# Mutations in a minibinder against YaaA

The target was the S4 domain-containing protein YaaA from a Bacillota bacterium.

Target sequence: MSKEVKNIIIHTDYITLGQLLKFADVVMEGGEAKAYLASSKILVNGIEENRRGKKIRSGDTIELPEMVIQISHQ

Starting binder sequence: NIYKEKYAKNPEFKNKEAARKRLKEIEKEYERLRESGEVTEEIADIFDDAIFKIGKKNGIPAEDFQPLLIYIDQ

The two are predicted to dock like this:
Amino acid sequence: MSKEVKNIIIHTDYITLGQLLKFADVVMEGGEAKAYLASSKILVNGIEENRRGKKIRSGDTIELPEMVIQISHQ
Amino acid sequence: NIYKEKYAKNPEFKNKEAARKRLKEIEKEYERLRESGEVTEEIADIFDDAIFKIGKKNGIPAEDFQPLLIYIDQ
Repeated sequence: MSKEVKNIIIHTDYITLGQLLKFADVVMEGGEAKAYLASSKILVNGIEENRRGKKIRSGDTIELPEMVIQISHQ
Repeated sequence: NIYKEKYAKNPEFKNKEAARKRLKEIEKEYERLRESGEVTEEIADIFDDAIFKIGKKNGIPAEDFQPLLIYIDQ
């Protein structure tokens, strides 16, 4: 059994982890992103992260409890 | 908050052109607040959410509205 994999294309040098959660349809608003990160184990490239301001760049992999997100740049 | 009433409450527009015009208005207002030192975390979240919702709800390509999002180092 494997997690869903979502591919998200960014068009800037980075987006924040909180913004990523909105683009991935995990949350609808930044305040929800803060609460989600406080209550969930999130890995950015295998390392736990709980800051919604964490910069996410092309090539990063974000693992959530319900999915894996892979980031590319257009 | 007056910005939530002004920008977040009605994210759908009659066409993409109207939505793009609104995004430019939001960008100008945020810049004004930033230059005057009036930005708080709450205001930044409201603007980020408004830009995201307007871009998404009106089918604005992510490449056009991601650069307008609010990037706060925290």

All structures and effects on binding were computed predictions, and none was measured in the laboratory.

## Helix 4 and the acidic residues of helix 3

The variant D45E+Q66L+I70T+Y71I was predicted to bind much more weakly than the starting design. On binder helix 3, E45 kept the salt bridge from D45 to target R52 and also reached target G30 and G31. On helix 4, Q66 had packed against target I10, H11 and F23 and hydrogen bonded to the H11 backbone, whereas L66 touched only F23. T70 lay against target Y14 but lacked the backbone hydrogen bond from I70 to target Q19, and I71 lost the packing of Y71 on target Y14, I15 and Q19. The thinner contact along helix 4 may explain the loss, although no mutation was isolated.

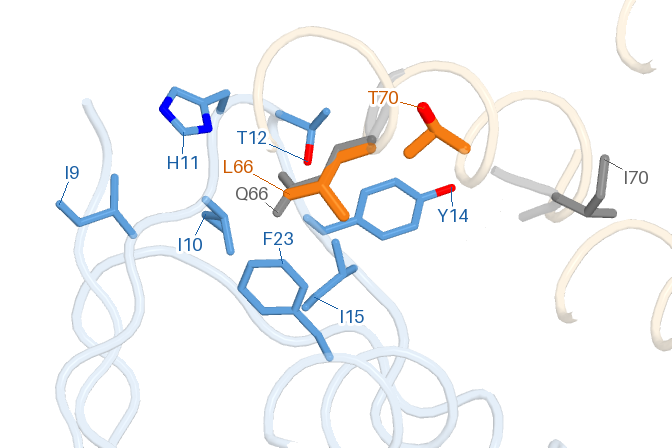
Q66L and I70T near target H11, Y14 and F23, with old side chains in gray, new ones in orange and target residues in blue. These views use one predicted model apiece and draw its polar contacts as dashes; only those that persist from model to model count as bonds in the text.

With D48V+E63D+Q66P+Y71I, predicted affinity was far lower, and the complex could not be modelled reliably. In the starting binder, D48 on helix 3 had formed a hydrogen bond to target Q19 and a salt bridge to target K22, and valine can form neither. Aspartate shortened the side chain at position 63 that had rested on target H11, proline at 66 risked distorting helix 4, and the Y71 ring was again removed. Any of these could have contributed.

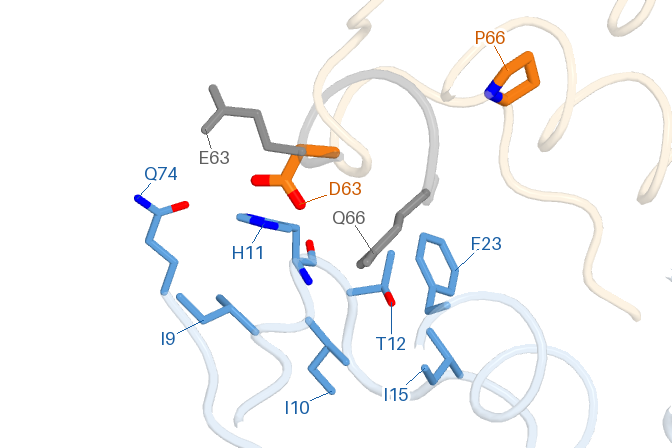
Q66P and E63D near target I10, H11 and F23, with the variant laid onto the earlier design's pose.

## Helix 2

E31K was predicted to strengthen binding, and this variant became the best design so far. Neither glutamate nor lysine at this helix 2 position made a stable contact with the target, but the contacts of helix 4 shifted. The backbone hydrogen bond to target Q19 passed from binder I70 to L69, and I70 gained packing on target T12 and Y14. Meanwhile, binder Q66 lost its packing on target I10, and L69 its packing on Q19. The charge reversal presumably acted indirectly, in a way the contacts did not reveal.

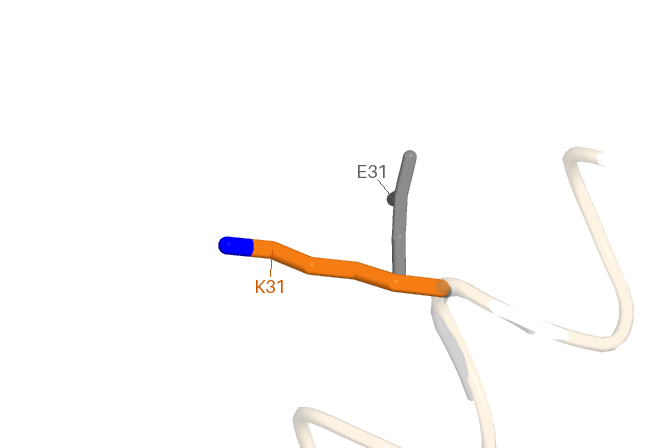
E31K, with no target residue close enough to be drawn.

## Across helices 3 and 4

D45Q+D49S+Q66L+P67Q was predicted to bind far more weakly than the E31K design and yielded no dependable binding geometry. It neutralized two aspartates on binder helix 3, which had formed salt bridges from D45 to target R52 and from D49 to target K22. On helix 4, it replaced the side chains that had contacted target H11, F23 and T12. Losing both charge pairs was a plausible cause, but could not be separated from the helix 4 mutations.

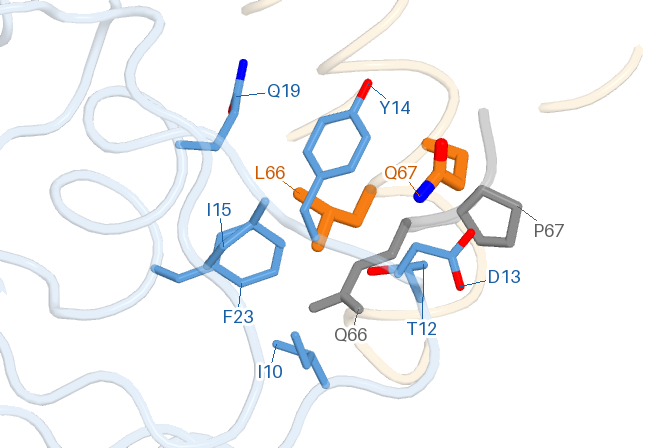
Q66L and P67Q near target I10, T12 and F23.

For A50L, on binder helix 3, predicted affinity was lower. Neither residue had a lasting contact with the target, so the interface offered no explanation. The larger leucine may have disturbed the binder's own packing.

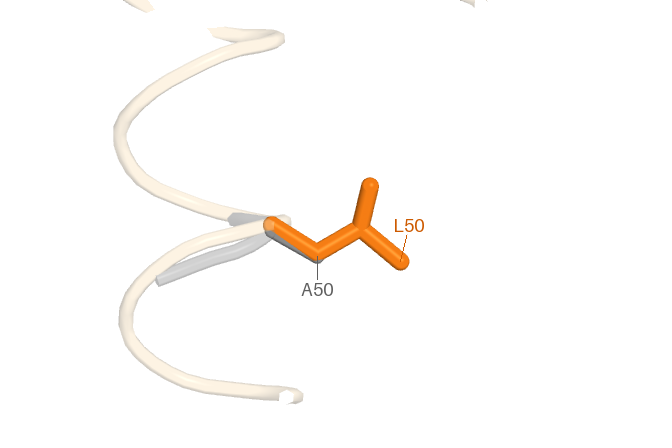
A50L, which had no target residue near enough to show.

The combination D45E+D48V+F52H+E63K was predicted to weaken binding greatly, and its placement on the target was uncertain. Valine again removed the carboxylate with which binder D48 had engaged target Q19 and K22. Histidine put a smaller, more polar ring where F52, on helix 3, had packed against target K22 and F23. The other mutations lengthened the acid facing target R52 and reversed the charge beside target H11. Their separate effects were unknown.

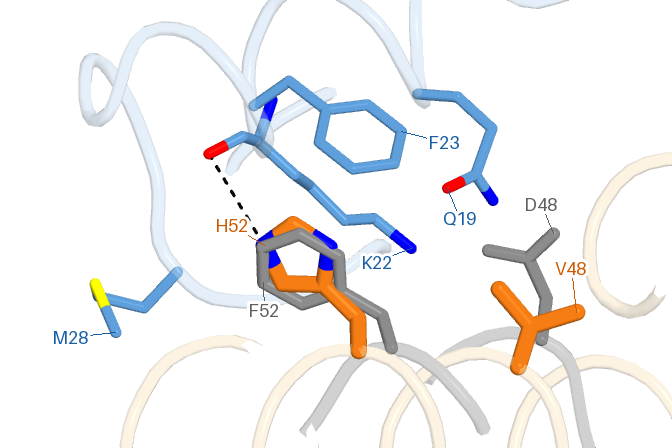
F52H and D48V near target Q19, K22, F23 and M28.

## Around target H11, T12 and Y14

Q66M left predicted affinity essentially unchanged and was not carried forward. On binder helix 4, glutamine had hydrogen bonded to the backbone of target H11 and packed against H11 and F23. Methionine gave up that bond but packed against target I10, H11, T12, I15 and F23. Its flexible, nonpolar side chain suited this largely hydrophobic patch, and the wider packing may have roughly offset the lost bond.

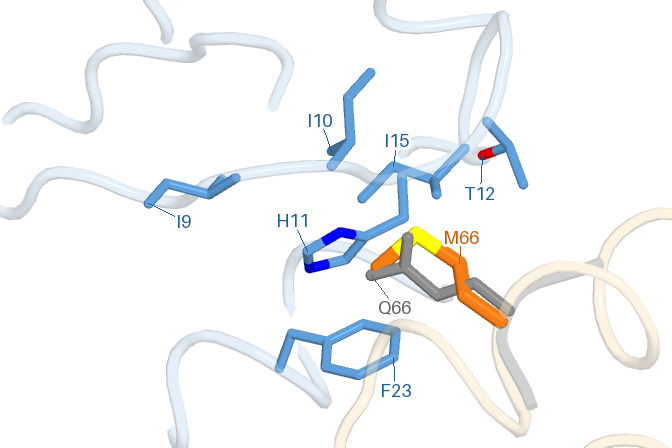
Q66M among target I10, H11, T12, I15 and F23.

The neighboring mutation P67T was predicted to weaken binding sharply. Binder P67 had packed against target T12, whereas threonine only grazed it. The large effect of so small a change in contact suggested that the rigid proline ring also shaped this part of helix 4.

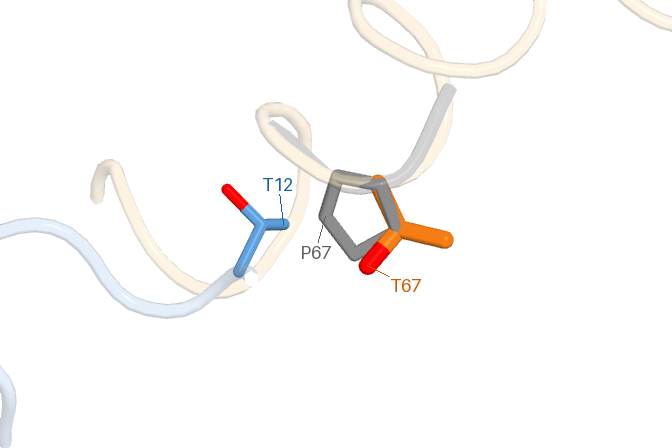
P67T beside target T12.

Predicted affinity was also much lower for K53R+A62L+E63P+Q66M. On binder helix 3, R53 lost the salt bridge and packing that K53 had made with target E29. On helix 4, L62 packed against target F23, which alanine had only brushed, but P63 lost target H11 and M66 made no stable contact. Binder L69 also lost its backbone hydrogen bond to target Q19, and D73 its packing on target T16. Because Q66M alone had been tolerated, the other mutations probably displaced helix 4, perhaps through the bulk of leucine or the backbone constraint of proline.

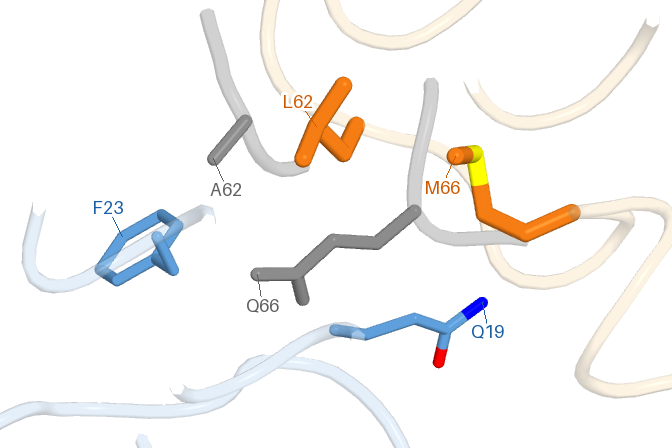
Q66M and A62L near target Q19 and F23, with the old binder laid onto the new pose.

D45G+E63D+P67L+D73P was predicted to bind much more weakly, with no well-defined arrangement of the two chains. Glycine removed the binder's salt bridge to target R52, and positions 63 and 67 lost the side chains that had rested on target H11 and T12. Near the end of helix 4, proline replaced D73, which in the best design so far hydrogen bonded to target Y14 and packed against Y14 and T16. P67 had already proved sensitive, but its share of this loss was unknown.

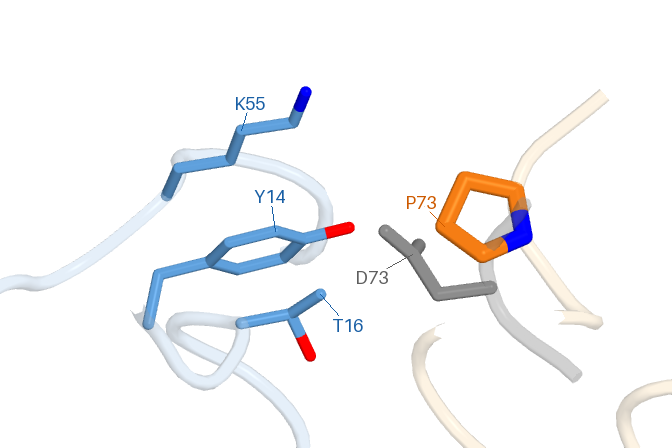
D73P near target Y14, T16 and K55, with the variant laid onto the earlier design's pose.

Y30F+E63K+Q66M+L69M was predicted to bind more tightly and became the best design so far, retaining E31K. Position 30, on binder helix 2, had no steady contact with the target before or after. On helix 4, K63 packed against target H11 as glutamate had, and M66 again traded a hydrogen bond for packing on target I10, H11, T12, I15 and F23. M69 kept the leucine's backbone hydrogen bond to target Q19 and its contact with F23, and added packing on Q19. The two methionines may have fitted this surface more closely together, but Q66M alone had been neutral and the other mutations were not tested singly.

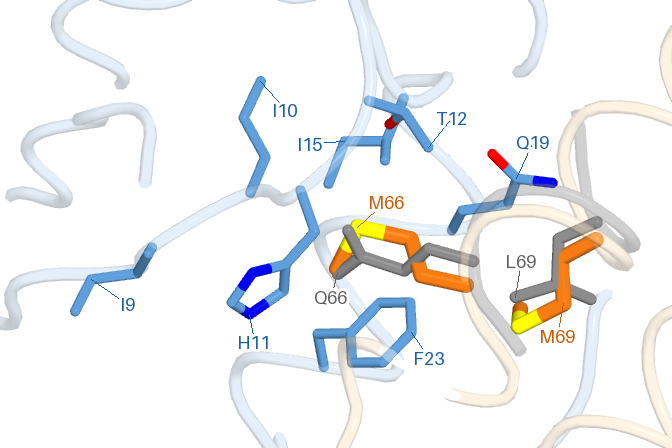
Q66M and L69M near target I10, H11, T12, I15, Q19 and F23.

## Helix 3 against target K22 to G30

D49H lowered predicted affinity relative to the new best design. Binder D49 had formed a salt bridge with target K22 and a hydrogen bond to the backbone of target G30, while packing against the like-charged target E29. Histidine packed against E29 and G30 but made neither polar interaction, and binder K53 lost its packing on E29. Relieving the repulsion apparently did not make up for these losses.

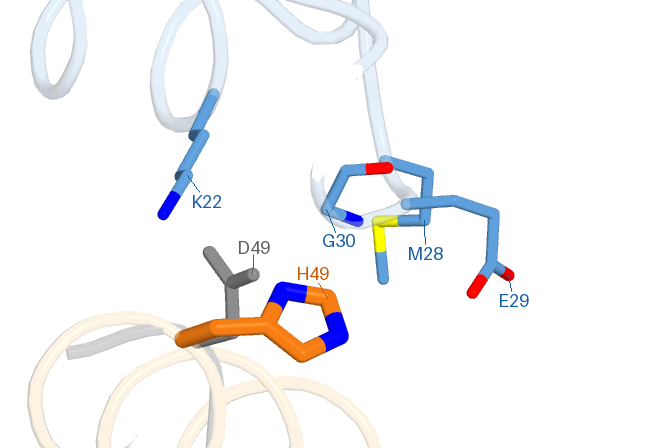
D49H near target K22, M28, E29 and G30.

The more conservative D49N was likewise predicted to bind more weakly. Asparagine preserved the packing on target E29 and the bond to the G30 backbone, but met target K22 with a hydrogen bond in place of the salt bridge. Together with D49H, this suggested that the negative charge at binder position 49 was useful despite the nearby E29.

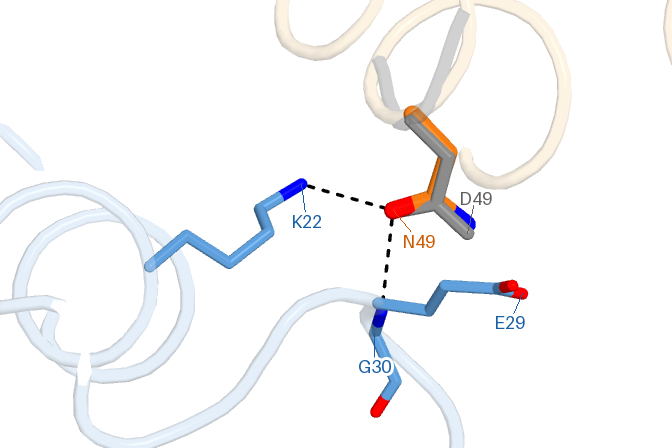
D49N beside target K22, E29 and G30.

D49E+K53A+K56G+A62G was predicted to weaken binding severely, and no trustworthy complex emerged. Glutamate kept the charge at binder position 49 but lengthened the side chain. The two lysine mutations removed the salt bridges from binder K53 to target E29 and from binder K56 to target D25. A62 had only lightly touched target H11 and F23, though glycines at 56 and 62 could have loosened helices 3 and 4. The loss could not be assigned to one mutation.

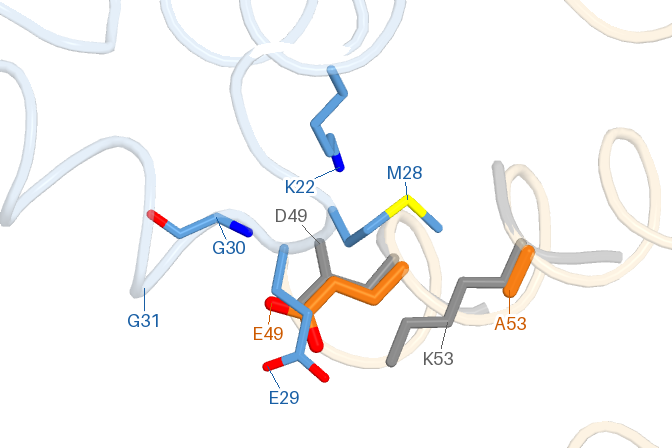
D49E and K53A near target K22, E29 and G30, with the variant laid onto the earlier design's pose.

With F52L, predicted affinity was far lower. In the best design so far, binder F52 packed against target K22, F23 and M28, and leucine reached only the first two. Binder M69 also lost target F23, and I70 lost target I15. New contacts with F23, by packing from binder A62 and a hydrogen bond from binder K56 to its backbone, did not compensate. The large phenylalanine ring probably filled this site and helped hold helix 4 in position.

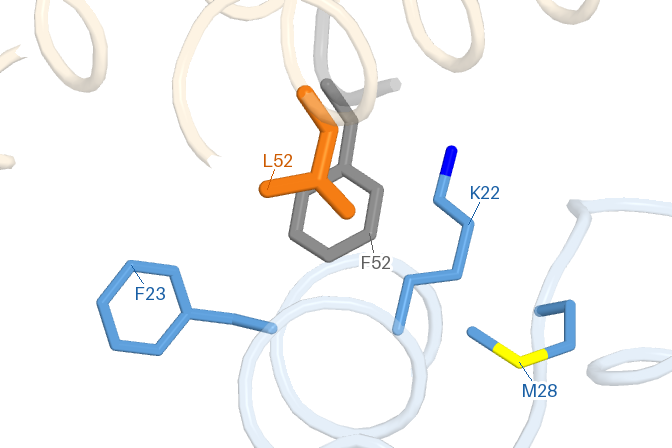
F52L against target K22, F23 and M28.

K56E was predicted to bind about as tightly as the best design so far and was not kept. It replaced the salt bridge from binder helix 3 to target D25 with a close pair of negative charges. The lack of a clear penalty suggested that this pairing contributed little.

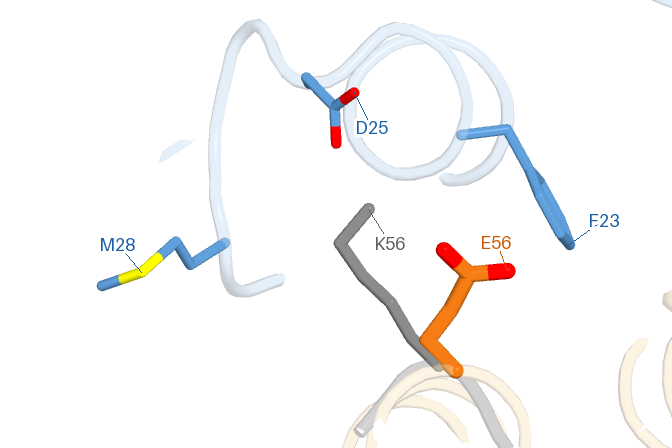
K56E near target F23, D25 and M28.

## The resulting interface

The best design overall carried Y30F+E31K+E63K+Q66M+L69M. It was predicted to bind much more tightly than the starting design, and its interface was modelled with confidence.

Final binder sequence: NIYKEKYAKNPEFKNKEAARKRLKEIEKEFKRLRESGEVTEEIADIFDDAIFKIGKKNGIPAKDFMPLMIYIDQ

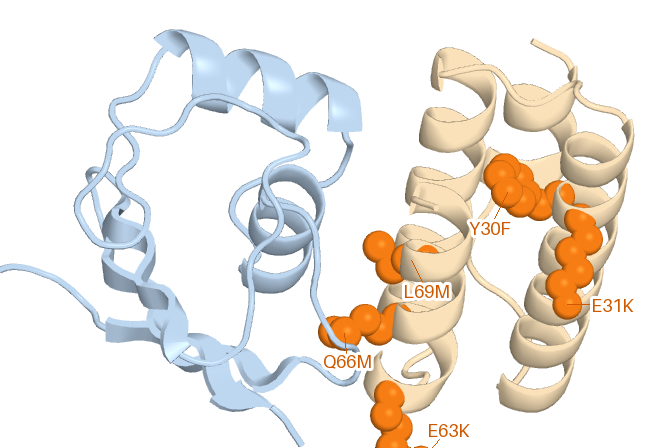
The whole final complex, with the target in pale blue, the binder in pale orange and side chains that differ from the start as orange spheres.

The predictions favored a hydrophobic center around target F23, flanked by complementary charges. On binder helix 3, they favored phenylalanine at 52 against target K22, F23 and M28, and aspartate at 49 paired with K22. The best design also retained binder D45, D48 and K53, opposite target R52, K22 and E29, although these were changed only in combinations. Position 56 tolerated either charge.

On helix 4, the predictions favored proline at 67 against target T12. Binder F65, M66, M69 and I70 supplied nonpolar packing over target I10, I15, F23 and their neighbors, while K63 rested on target H11 and D73 hydrogen bonded to target Y14. The methionines were favored only as part of a combination with Y30F and E63K. Away from the interface, lysine was preferred to glutamate at binder position 31, and alanine to leucine at 50.

The clearest changes to avoid, by these predictions, were shrinking binder F52 to leucine, neutralizing D49 and replacing P67 with threonine. Every variant that introduced a new proline or glycine into helix 3 or 4 also had much lower predicted affinity, though each carried other mutations as well.